A minibinder on the surface of a sodium transport ATP-binding protein

The surface covered by the binder ran from exposed loops to a helix rich in aromatic and leucine side chains, with lysines and arginines along its margins. It belonged to a sodium transport system ATP-binding protein from Spirochaetota, and the binder was a helical miniprotein of 69 residues. All structures and binding outcomes described here were computer predictions, not measurements.

Target sequence: MIRLDNVYKSFPQRKNSKKVLKGLSFQADPGEVFCLLGANGSGKTTTLQTIATLLKPDSGQVYVNEMNVAEKGREVRSVLGFLTGEMRLAGSLTGREWLNFFGKLNKMKPDSLKAKISLLADHLEMEDFLDKPVDKLSTGMKQKISIAISQIHDPLVILFDEPTSGLDIMASRIVLDYIKQCRSEGKTIILCTHIMSEAEKLGDRIGILIDGKLAAQGTLDELLAESGESSLEDLFFKLSGREEQ

Starting binder sequence: MRRLRNLIKKLREARREGKSADEILDMIDYKPLYGVDDDGPPEDGDDDKEEEDKLFMEFYELVKEIEAQ

This is the structural model for those sequences.
């Protein structure tokens, strides 16, 4: 379970601070995909980084499995998987070498680590390139390796930051099916995307993030019924136009 | 990058002080691997990709050396 209570976050600039999160509140439950839908720059990445203990909020509270992240950061990180575009890997090593490296850092026993690597390779269809250097991989292959690294320690709570960004349709489907598999296993999932169809297909609940605030949240059916809009896209642009006005 | 450099320095210092492999590896926190600074988003041009690869390889090799002791 993930819960944010009135979370604010700003960053210094030359003359003033830039406010990125402006009182953000929502929750995601076990076996649920909470989809955070927003344009680039709306605060999606900052939200995930705050949950992942990488950023400290200015105010508000963040809980992961009832643990306050400000007090229990190490325990939170032990149950948390975070896919971010900012994770960087030396390109001369293989995906298998990196998976073994992070598995050992998480103190996984050798037999369990070997079994988990095999399972991830099957689920993400990586068998053919696990032993190739990361520099030799396509964008989609690198993304699968990054997902696998985030999952090596079998987290209970998973954060996906734009997981299909830059992928072709076939690679995107494999990634989205993997997210569905995680949901079916009872994981708590936040999916950040700007792609309406991903929110519609995967989001058990959807939060529409505009300029650091949730403009609306609920199931797709609730959002459409309450707004009178015929699609999530129409609702999104209606809410974006109101914020500009 | 700054956080990873600091982590490597701490691991080397702990090794020189004679701490066990388990004690040294317990010092590793994933935060430095994401490149995020509390001072704000990193500036473009702060990261040289070739230098980053070398730094991550240094970290990888250091950890492997510690595991082997």
């Amino acid at each position: 379970m993930i819960r944010l209570d009135n979370v604010y976050k700003s960053f210094p600039q030359r003359k003033n601070s830039k406010k990125v999160l402006k009182g953000l509140s929502f929750q995601a439950d076990p076996g649920e995909v909470f989809c955070l839908l927003g344009a680039n720059g709306s605060g999606k990445t900052t939200t995930l980084q705050t949950i992942a203990t990488l950023l400290k909020p200015d105010s508000g509270q963040v809980y992961v499995n009832e643990m306050n992240v400000a007090e229990k950061g190490r325990e939170v990180r032990s149950v948390l998987g975070f896919l971010t575009g900012e994770m960087r890997l030396a390109g001369s090593l293989t995906g298998r070498e990196w998976l073994n490296f992070f598995g050992k850092l998480n103190k996984m026993k050798p037999d369990s680590l070997k079994a988990k690597i095999s399972l991830l390779a099957d689920h993400l269809e990586m068998e053919d390139f696990l032993d190739k250097p990361v520099d030799k991989l396509s964008t989609g292959m690198k993304q699968k390796i990054s997902i696998a690294i985030s999952q090596i320690h079998d987290p209970l709570v998973i954060l996906f930051d734009e997981p299909t960004s830059g992928l072709d349709i076939m690679a995107s489907r494999i990634v989205l099916d993997y997210i569905k598999q995680c949901r079916s296993e009872g994981k708590t999932i936040i999916l950040c995307t700007h792609i309406m169809s991903e929110a519609e297909k995967l989001g058990d609940r959807i939060g529409i993030l505009i300029d650091g605030k949730l403009a609306a949240q609920g199931t797709l059916d609730e959002l459409l019924a309450e707004s009178g809009e015929s699609s999530l896209e129409d609702l999104f642009f209606k809410l974006s136009g109101r914020e500009e006005q | 990058m700054r956080r990873l450099r600091n982590l490597i320095k701490k691991l080397r210092e702990a090794r020189r002080e004679g701490k066990s492999a388990d004690e040294i590896l317990d010092m590793i926190d994933y935060k430095p691997l994401y490149g995020v600074d509390d001072d704000g988003p990193p500036e473009d041009g702060d990261d040289d990709k070739e230098e980053e690869d070398k730094l991550f390889m240094e970290f990888y090799e250091l950890v492997k050396e510690i595991e082997a002791q």

The binder's third helix laid Tyr30, Leu33 and Tyr34 across a patch that included target Leu54, Met87 and Phe102. A long acidic loop led to the fourth helix, which faced target Arg88, Leu93, Trp98 and Phe101. Each candidate was made from the working design, the best so far, and compared with it. Mutations always refer to the binder.

The first candidate, Glu52→Gln + Phe56→Glu + Tyr60→Met, was expected to bind far less tightly than the starting design. Glu52 had formed a salt bridge with target Arg88, Phe56 had rested on the same arginine, and Tyr60 had lain against target Leu93, Trp98 and Phe101. No reliable bound structure emerged. Removing two rings and placing a charge near nonpolar surface may have been too much for the fourth helix.

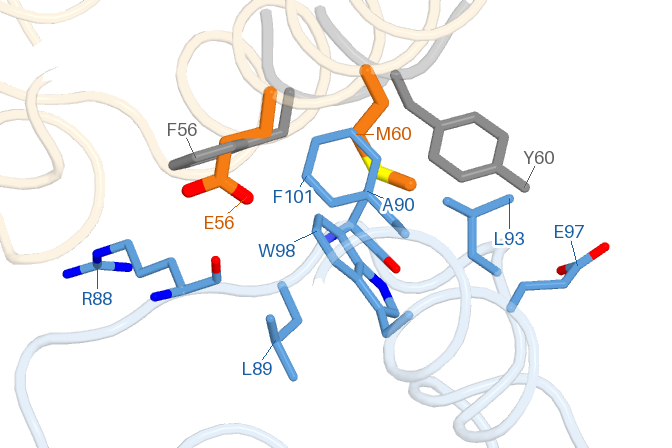
Tyr60→Met and Phe56→Glu near target Arg88, Leu93, Trp98 and Phe101, with old side chains gray, new ones orange and target residues blue. Dashes in these pictures mark polar contacts in a single prediction; the text counts only contacts that most of the models share.

Next to the working design, Met57→Ile + Val63→Arg bound far worse in the prediction. Met57 had covered target Ala90 and Leu93, and Val63 had touched target Phe101. The variant could not be placed with confidence. Arginine plausibly clashed in charge with nearby target Lys104, though the branched isoleucine could also have fitted poorly.

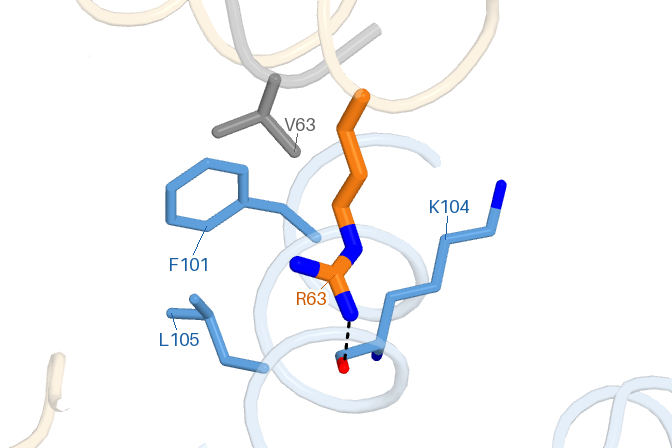
Val63→Arg beside target Phe101, Lys104 and Leu105.

When Glu52→Leu + Val63→Phe was assessed, the binder was predicted to underperform the working design. Leu52 replaced the salt bridge to target Arg88 with nonpolar contact, and Phe63 reached beyond target Phe101 to Lys104 and Leu105. Binder Glu67 gained a salt bridge to that lysine, but Tyr30 left target Phe102 and Met57 left target Ala90. The larger ring may have gained its contacts at the expense of fit elsewhere.

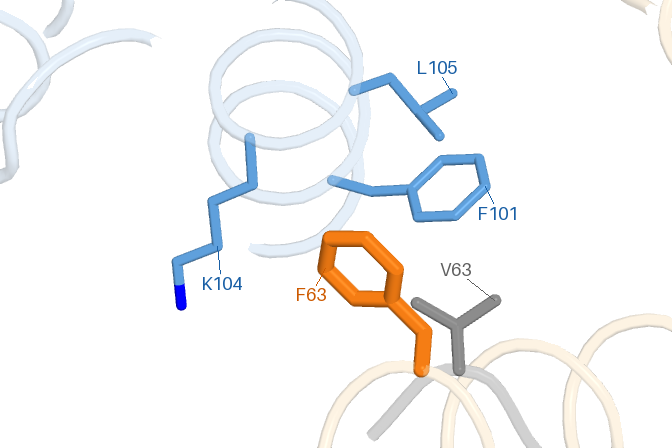
Val63→Phe with target Phe101, Lys104 and Leu105.

After Asp26→Phe + Tyr34→Lys + Val36→Ile, the modelled binder held on much more loosely. Asp26 had paired with target Lys107, Tyr34 had covered target Leu54, Thr84 and Met87, and Val36 had met target Leu54 and Leu55. With no trustworthy arrangement to inspect, the lost ion pair and a lysine on a largely nonpolar patch both remained possible causes.

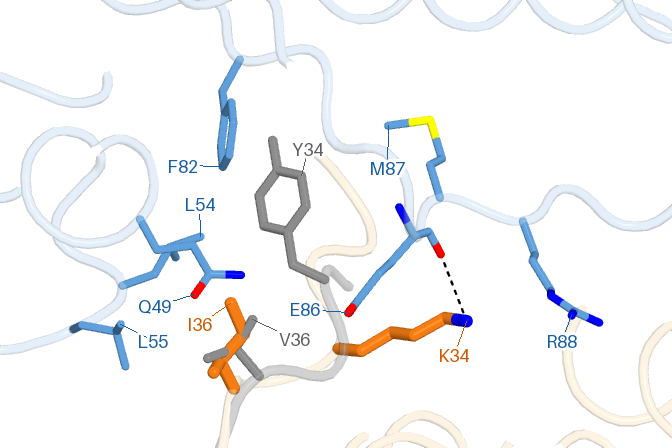
Tyr34→Lys and Val36→Ile near target Leu54, Leu55, Phe82 and Met87.

Carrying Phe59→Leu + Val63→Leu, the binder was predicted to bind about as well as the working design. Both leucines kept contact with target Phe101, and Leu63 added target Leu105. The binder shifted, bringing its Tyr34 onto target Phe82 while drawing Tyr60 off target Leu93. Aliphatic side chains apparently could serve here, but the pair was not retained.

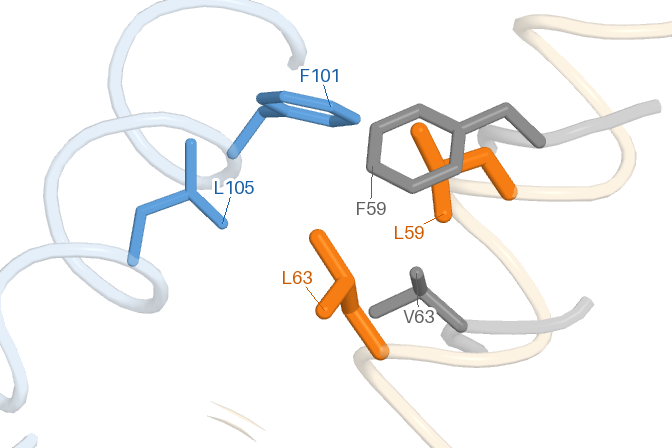
Phe59→Leu and Val63→Leu against target Phe101 and Leu105.

With Asp26→Tyr + Tyr30→Gln + Phe56→Asp, computed affinity fell far below that of the working design. The mutations removed the charge paired with target Lys107, the ring against target Arg88, and a tyrosine that had covered target Phe102 and Leu105 and hydrogen-bonded to Asn106. The binding mode became uncertain. As in the first candidate, an acid at position 56 accompanied a steep loss, although it was never tested alone.

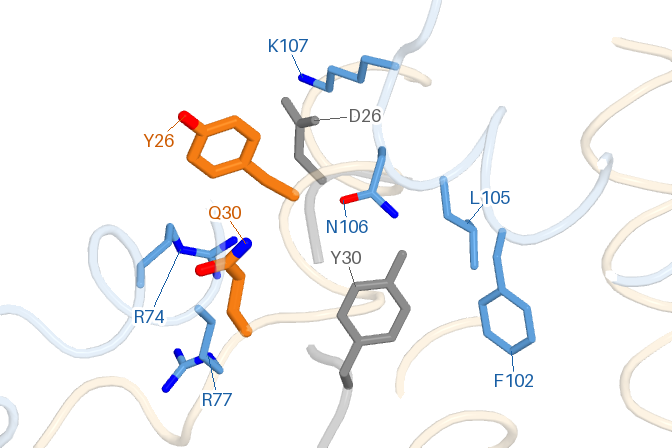
Asp26→Tyr and Tyr30→Gln, laid onto the earlier design's pose, near target Phe102, Leu105, Asn106 and Lys107.

The Phe56→Leu + Phe59→Asn candidate was expected to bind much less tightly than the working design. The two rings had contacted target Arg88 and Phe101, respectively, and no dependable complex was found without them. Since leucine had been tolerated at 59, the polar asparagine was a reasonable suspect, though Leu56 may have contributed.

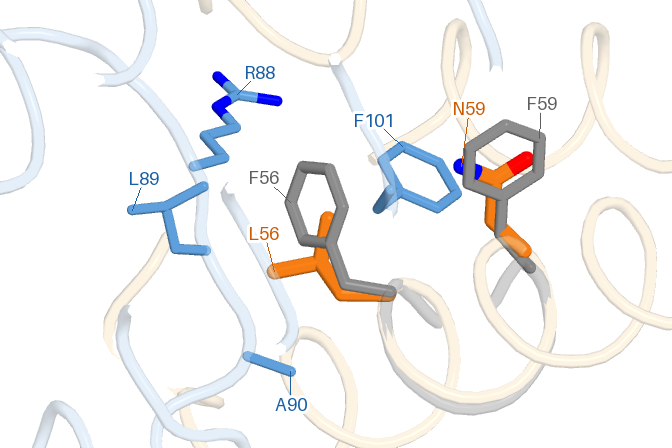
Phe56→Leu and Phe59→Asn near target Arg88, Ala90 and Phe101.

Relative to the working design, Glu52→Gln + Phe56→Met bound better in the prediction. Gln52 gave up the salt bridge but stayed against target Arg88, while Met56 contacted target Trp98 instead of the arginine. Binder Phe59 also gained target Leu105. The flexible methionine may have let the helix settle more closely onto the aromatic surface. This candidate became the working design, and it showed that Gln52, also present in the first candidate, was acceptable in other company.

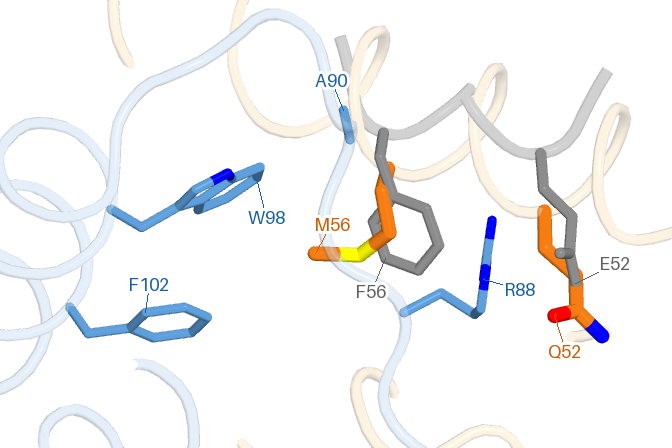
Glu52→Gln and Phe56→Met with target Arg88, Ala90, Trp98 and Phe102.

On assessment, Tyr34→Trp + Val63→Ile was predicted to perform like the working design. Trp34 kept target Thr84 and Met87 but traded Leu54 and Phe82 for Phe102. Ile63 added target Leu105 to the existing contact with Phe101. The extra bulk seemed to bring no net benefit, and neither mutation was kept.

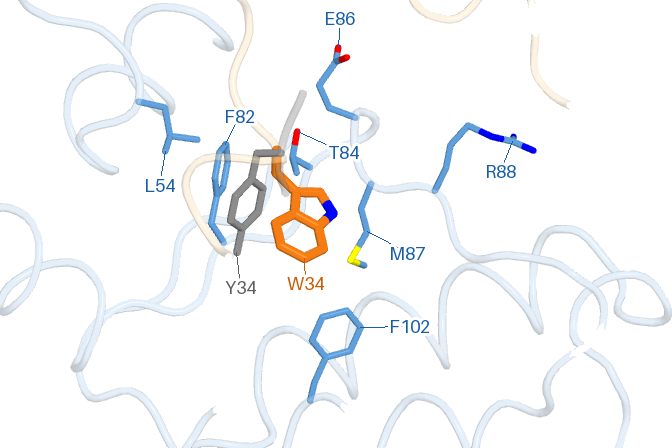
Tyr34→Trp among target Leu54, Phe82, Thr84, Met87 and Phe102.

After Gln52→Arg + Glu67→Asp, binding was modelled as looser. Arg52 put a positive charge close to target Arg88, where glutamine had sat neutrally, whereas position 67 only grazed target Lys104 with either acid. Binder Phe59 lost target Leu105, and Tyr60 lost target Trp98. Repulsion between the arginines was the likelier explanation.

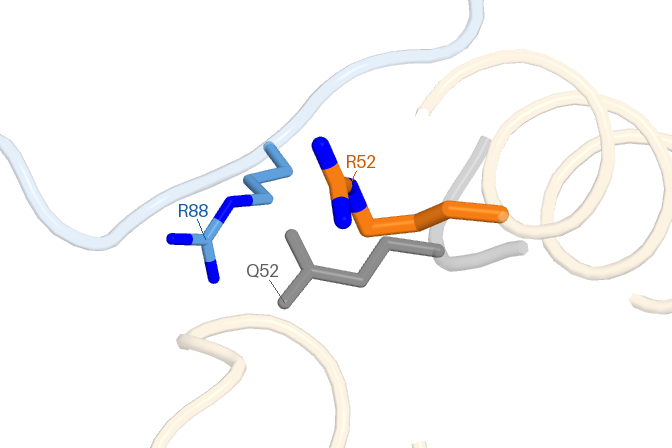
Gln52→Arg beside target Arg88.

Carrying Val36→Pro + Phe59→Leu + Tyr60→Phe, the binder was predicted to bind worse than the working design. Valine had touched target Gln49, Leu54, Leu55 and Glu86, but proline kept only Gln49, and binder Pro41 left target Phe11. Leu59 lost target Leu105, while Phe60 preserved the tyrosine's partners and added target Glu97. The thinner contact along the binder's loop offered one plausible cause.

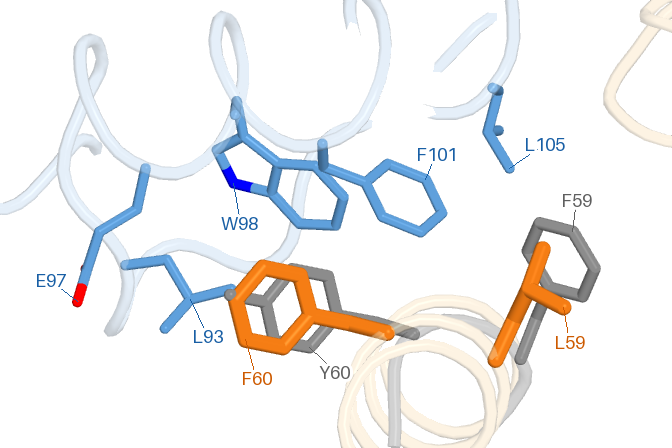
Phe59→Leu and Tyr60→Phe with target Leu93, Glu97, Trp98, Phe101 and Leu105.

With Tyr30→Ala + Leu33→Asn, computed affinity decreased. Ala30 still touched target Leu105 and Asn106 but could not form the tyrosine's hydrogen bond. Asn33 lay against target Leu54, away from the Phe102 that leucine had covered. New contacts elsewhere, including binder Pro42 with target Thr45, apparently did not repay the loss of nonpolar bulk.

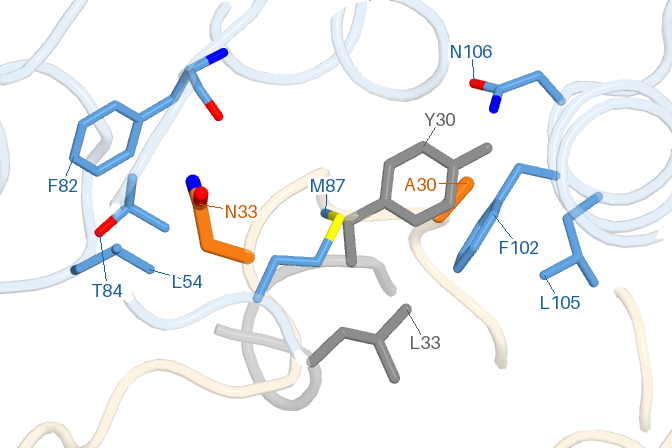
Tyr30→Ala and Leu33→Asn near target Leu54, Phe102, Leu105 and Asn106.

The Tyr30→Met + Gly45→His + Asp53→Glu candidate was expected to bind more tightly than the working design. Met30 exchanged the contact with target Leu105 and the hydrogen bond to Asn106 for contact with Phe102. Glu53 lay along target Arg88 and Leu89 instead of forming the aspartate's salt bridge, and position 45 had no steady partner before or after. Better nonpolar fit may have outweighed the lost polar bonds, though no single mutation could be credited. All three were carried forward.

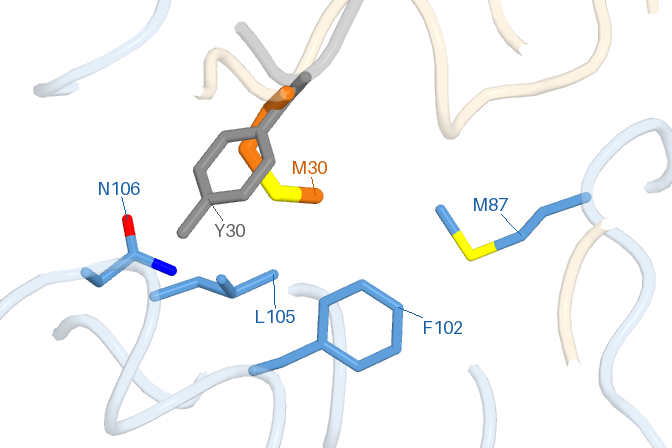
Tyr30→Met with target Met87, Phe102, Leu105 and Asn106.

Compared with this working design, Asp26→Glu + Lys31→Arg + Tyr34→Ser bound worse in the prediction. Glu26 preserved the salt bridge to target Lys107. Arg31 stayed against target Leu54 and Arg77 but lost a hydrogen bond to the backbone of Thr53. Ser34 made no steady contact, whereas tyrosine had covered target Leu54, Phe82 and Met87 and formed a backbone hydrogen bond with Met87. Vacating that patch may have contributed.

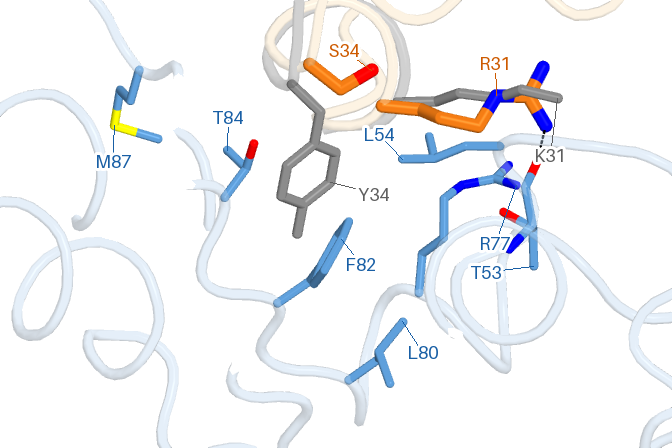
Lys31→Arg and Tyr34→Ser near target Thr53, Leu54, Arg77, Phe82 and Met87.

When Lys31→Arg + Gly40→Thr + Asp46→Leu was assessed, the binder was predicted to outperform the working design. Arg31 again lost the bond to target Thr53 and remained near the like-charged Arg77. Position 40 still only brushed target Phe11, and position 46 had no steady partner. Elsewhere, binder Met30, Tyr34 and Val36 gained target Leu105, Thr84 and Leu55, respectively, while Asp29 lost its salt bridge to target Arg77. Contacts at the mutated sites did not explain the gain, which may have reflected a change in the loop. This became the working design.

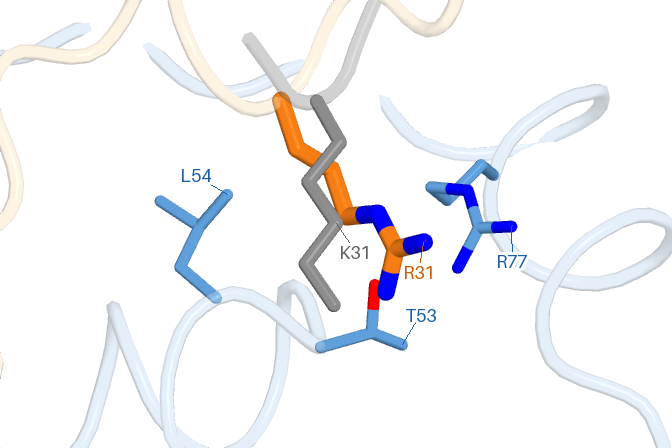
Lys31→Arg beside target Thr53, Leu54 and Arg77.

After Arg31→Gln + Thr40→Val + Tyr60→Met, the modelled binder bound more loosely. Gln31 removed the like-charge pairing with target Arg77 and restored the bond to Thr53, Val40 scarcely met target Phe11, and Met60 kept the tyrosine's partners. However, binder Met30, Val36 and Pro41 lost target Leu105, Leu55 and Lys18, respectively. Methionine may also have filled the aromatic site less well than a ring.

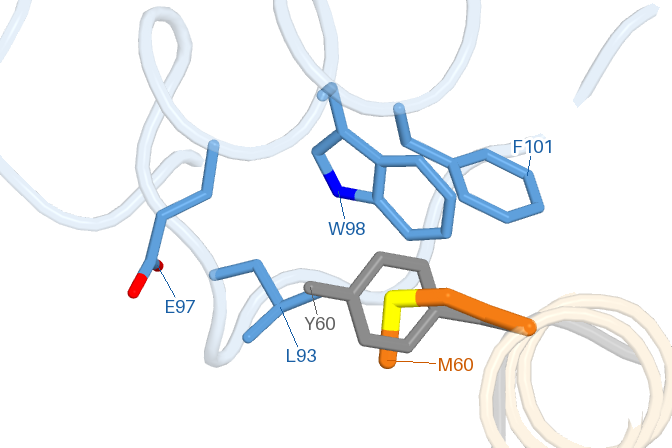
Tyr60→Met against target Leu93, Glu97, Trp98 and Phe101.

Carrying Tyr34→Ser + Asp38→Pro + Lys49→Pro, the binder was predicted to bind like the working design. Ser34 lost target Phe82 and Thr84, but this time touched Leu54 and formed a backbone hydrogen bond with Met87. Pro38 made only glancing contacts, and Pro49 removed a positive charge from beside target Arg88. That relief, or a stiffer backbone, may have offset the missing ring, so Tyr34 was not indispensable. The working design stood.

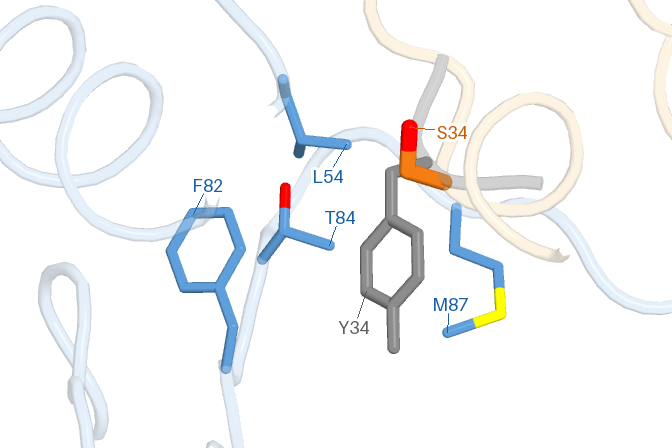
Tyr34→Ser near target Leu54, Phe82, Thr84 and Met87.

The best design overall therefore carried Tyr30→Met + Lys31→Arg + Gly40→Thr + Gly45→His + Asp46→Leu + Glu52→Gln + Asp53→Glu + Phe56→Met. It was predicted to bind far better than the starting design, with a confidently modelled interface. In that structure, binder Asp44 formed a salt bridge with target Lys18, and His45 hydrogen-bonded to target Glu86.

Final binder sequence: MRRLRNLIKKLREARREGKSADEILDMIDMRPLYGVDDDTPPEDHLDDKEEQEKLMMEFYELVKEIEAQ

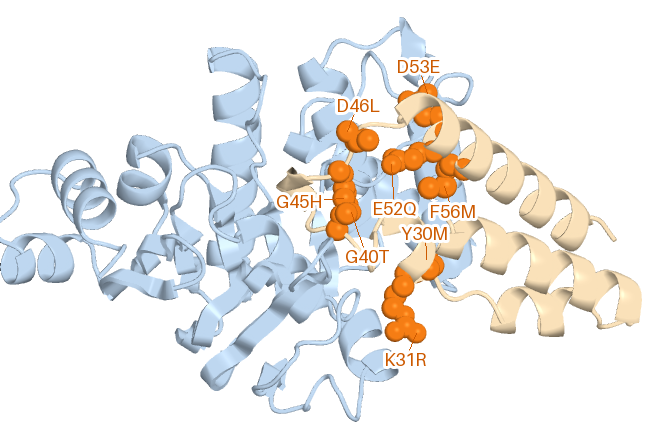
The whole final complex, with the target pale blue, the binder pale orange and side chains that differ from the start as orange spheres.

The predictions favored a broad nonpolar face against target Leu93, Trp98, Phe101, Phe102 and Leu105. On the binder's fourth helix, this meant methionine at 56 and 57, tyrosine at 60, phenylalanine or leucine at 59, and a modest aliphatic side chain at 63. Met30 and Leu33 continued that face, while an aromatic residue at 34, though replaceable in one setting, and Val36 covered the patch around target Leu54 and Met87. At the margins, the favored designs kept an acid at 26 for target Lys107 and neutral glutamine at 52 beside target Arg88.

The predictions disfavored candidates with acids at 56, asparagine at 33 or 59, lysine at 34, proline at 36, arginine at 52, or arginine or phenylalanine at 63. Because mutations always came in groups, these preferences remained inferences. Overall, well-fitted nonpolar contact appeared to count for more than preserving every salt bridge or hydrogen bond.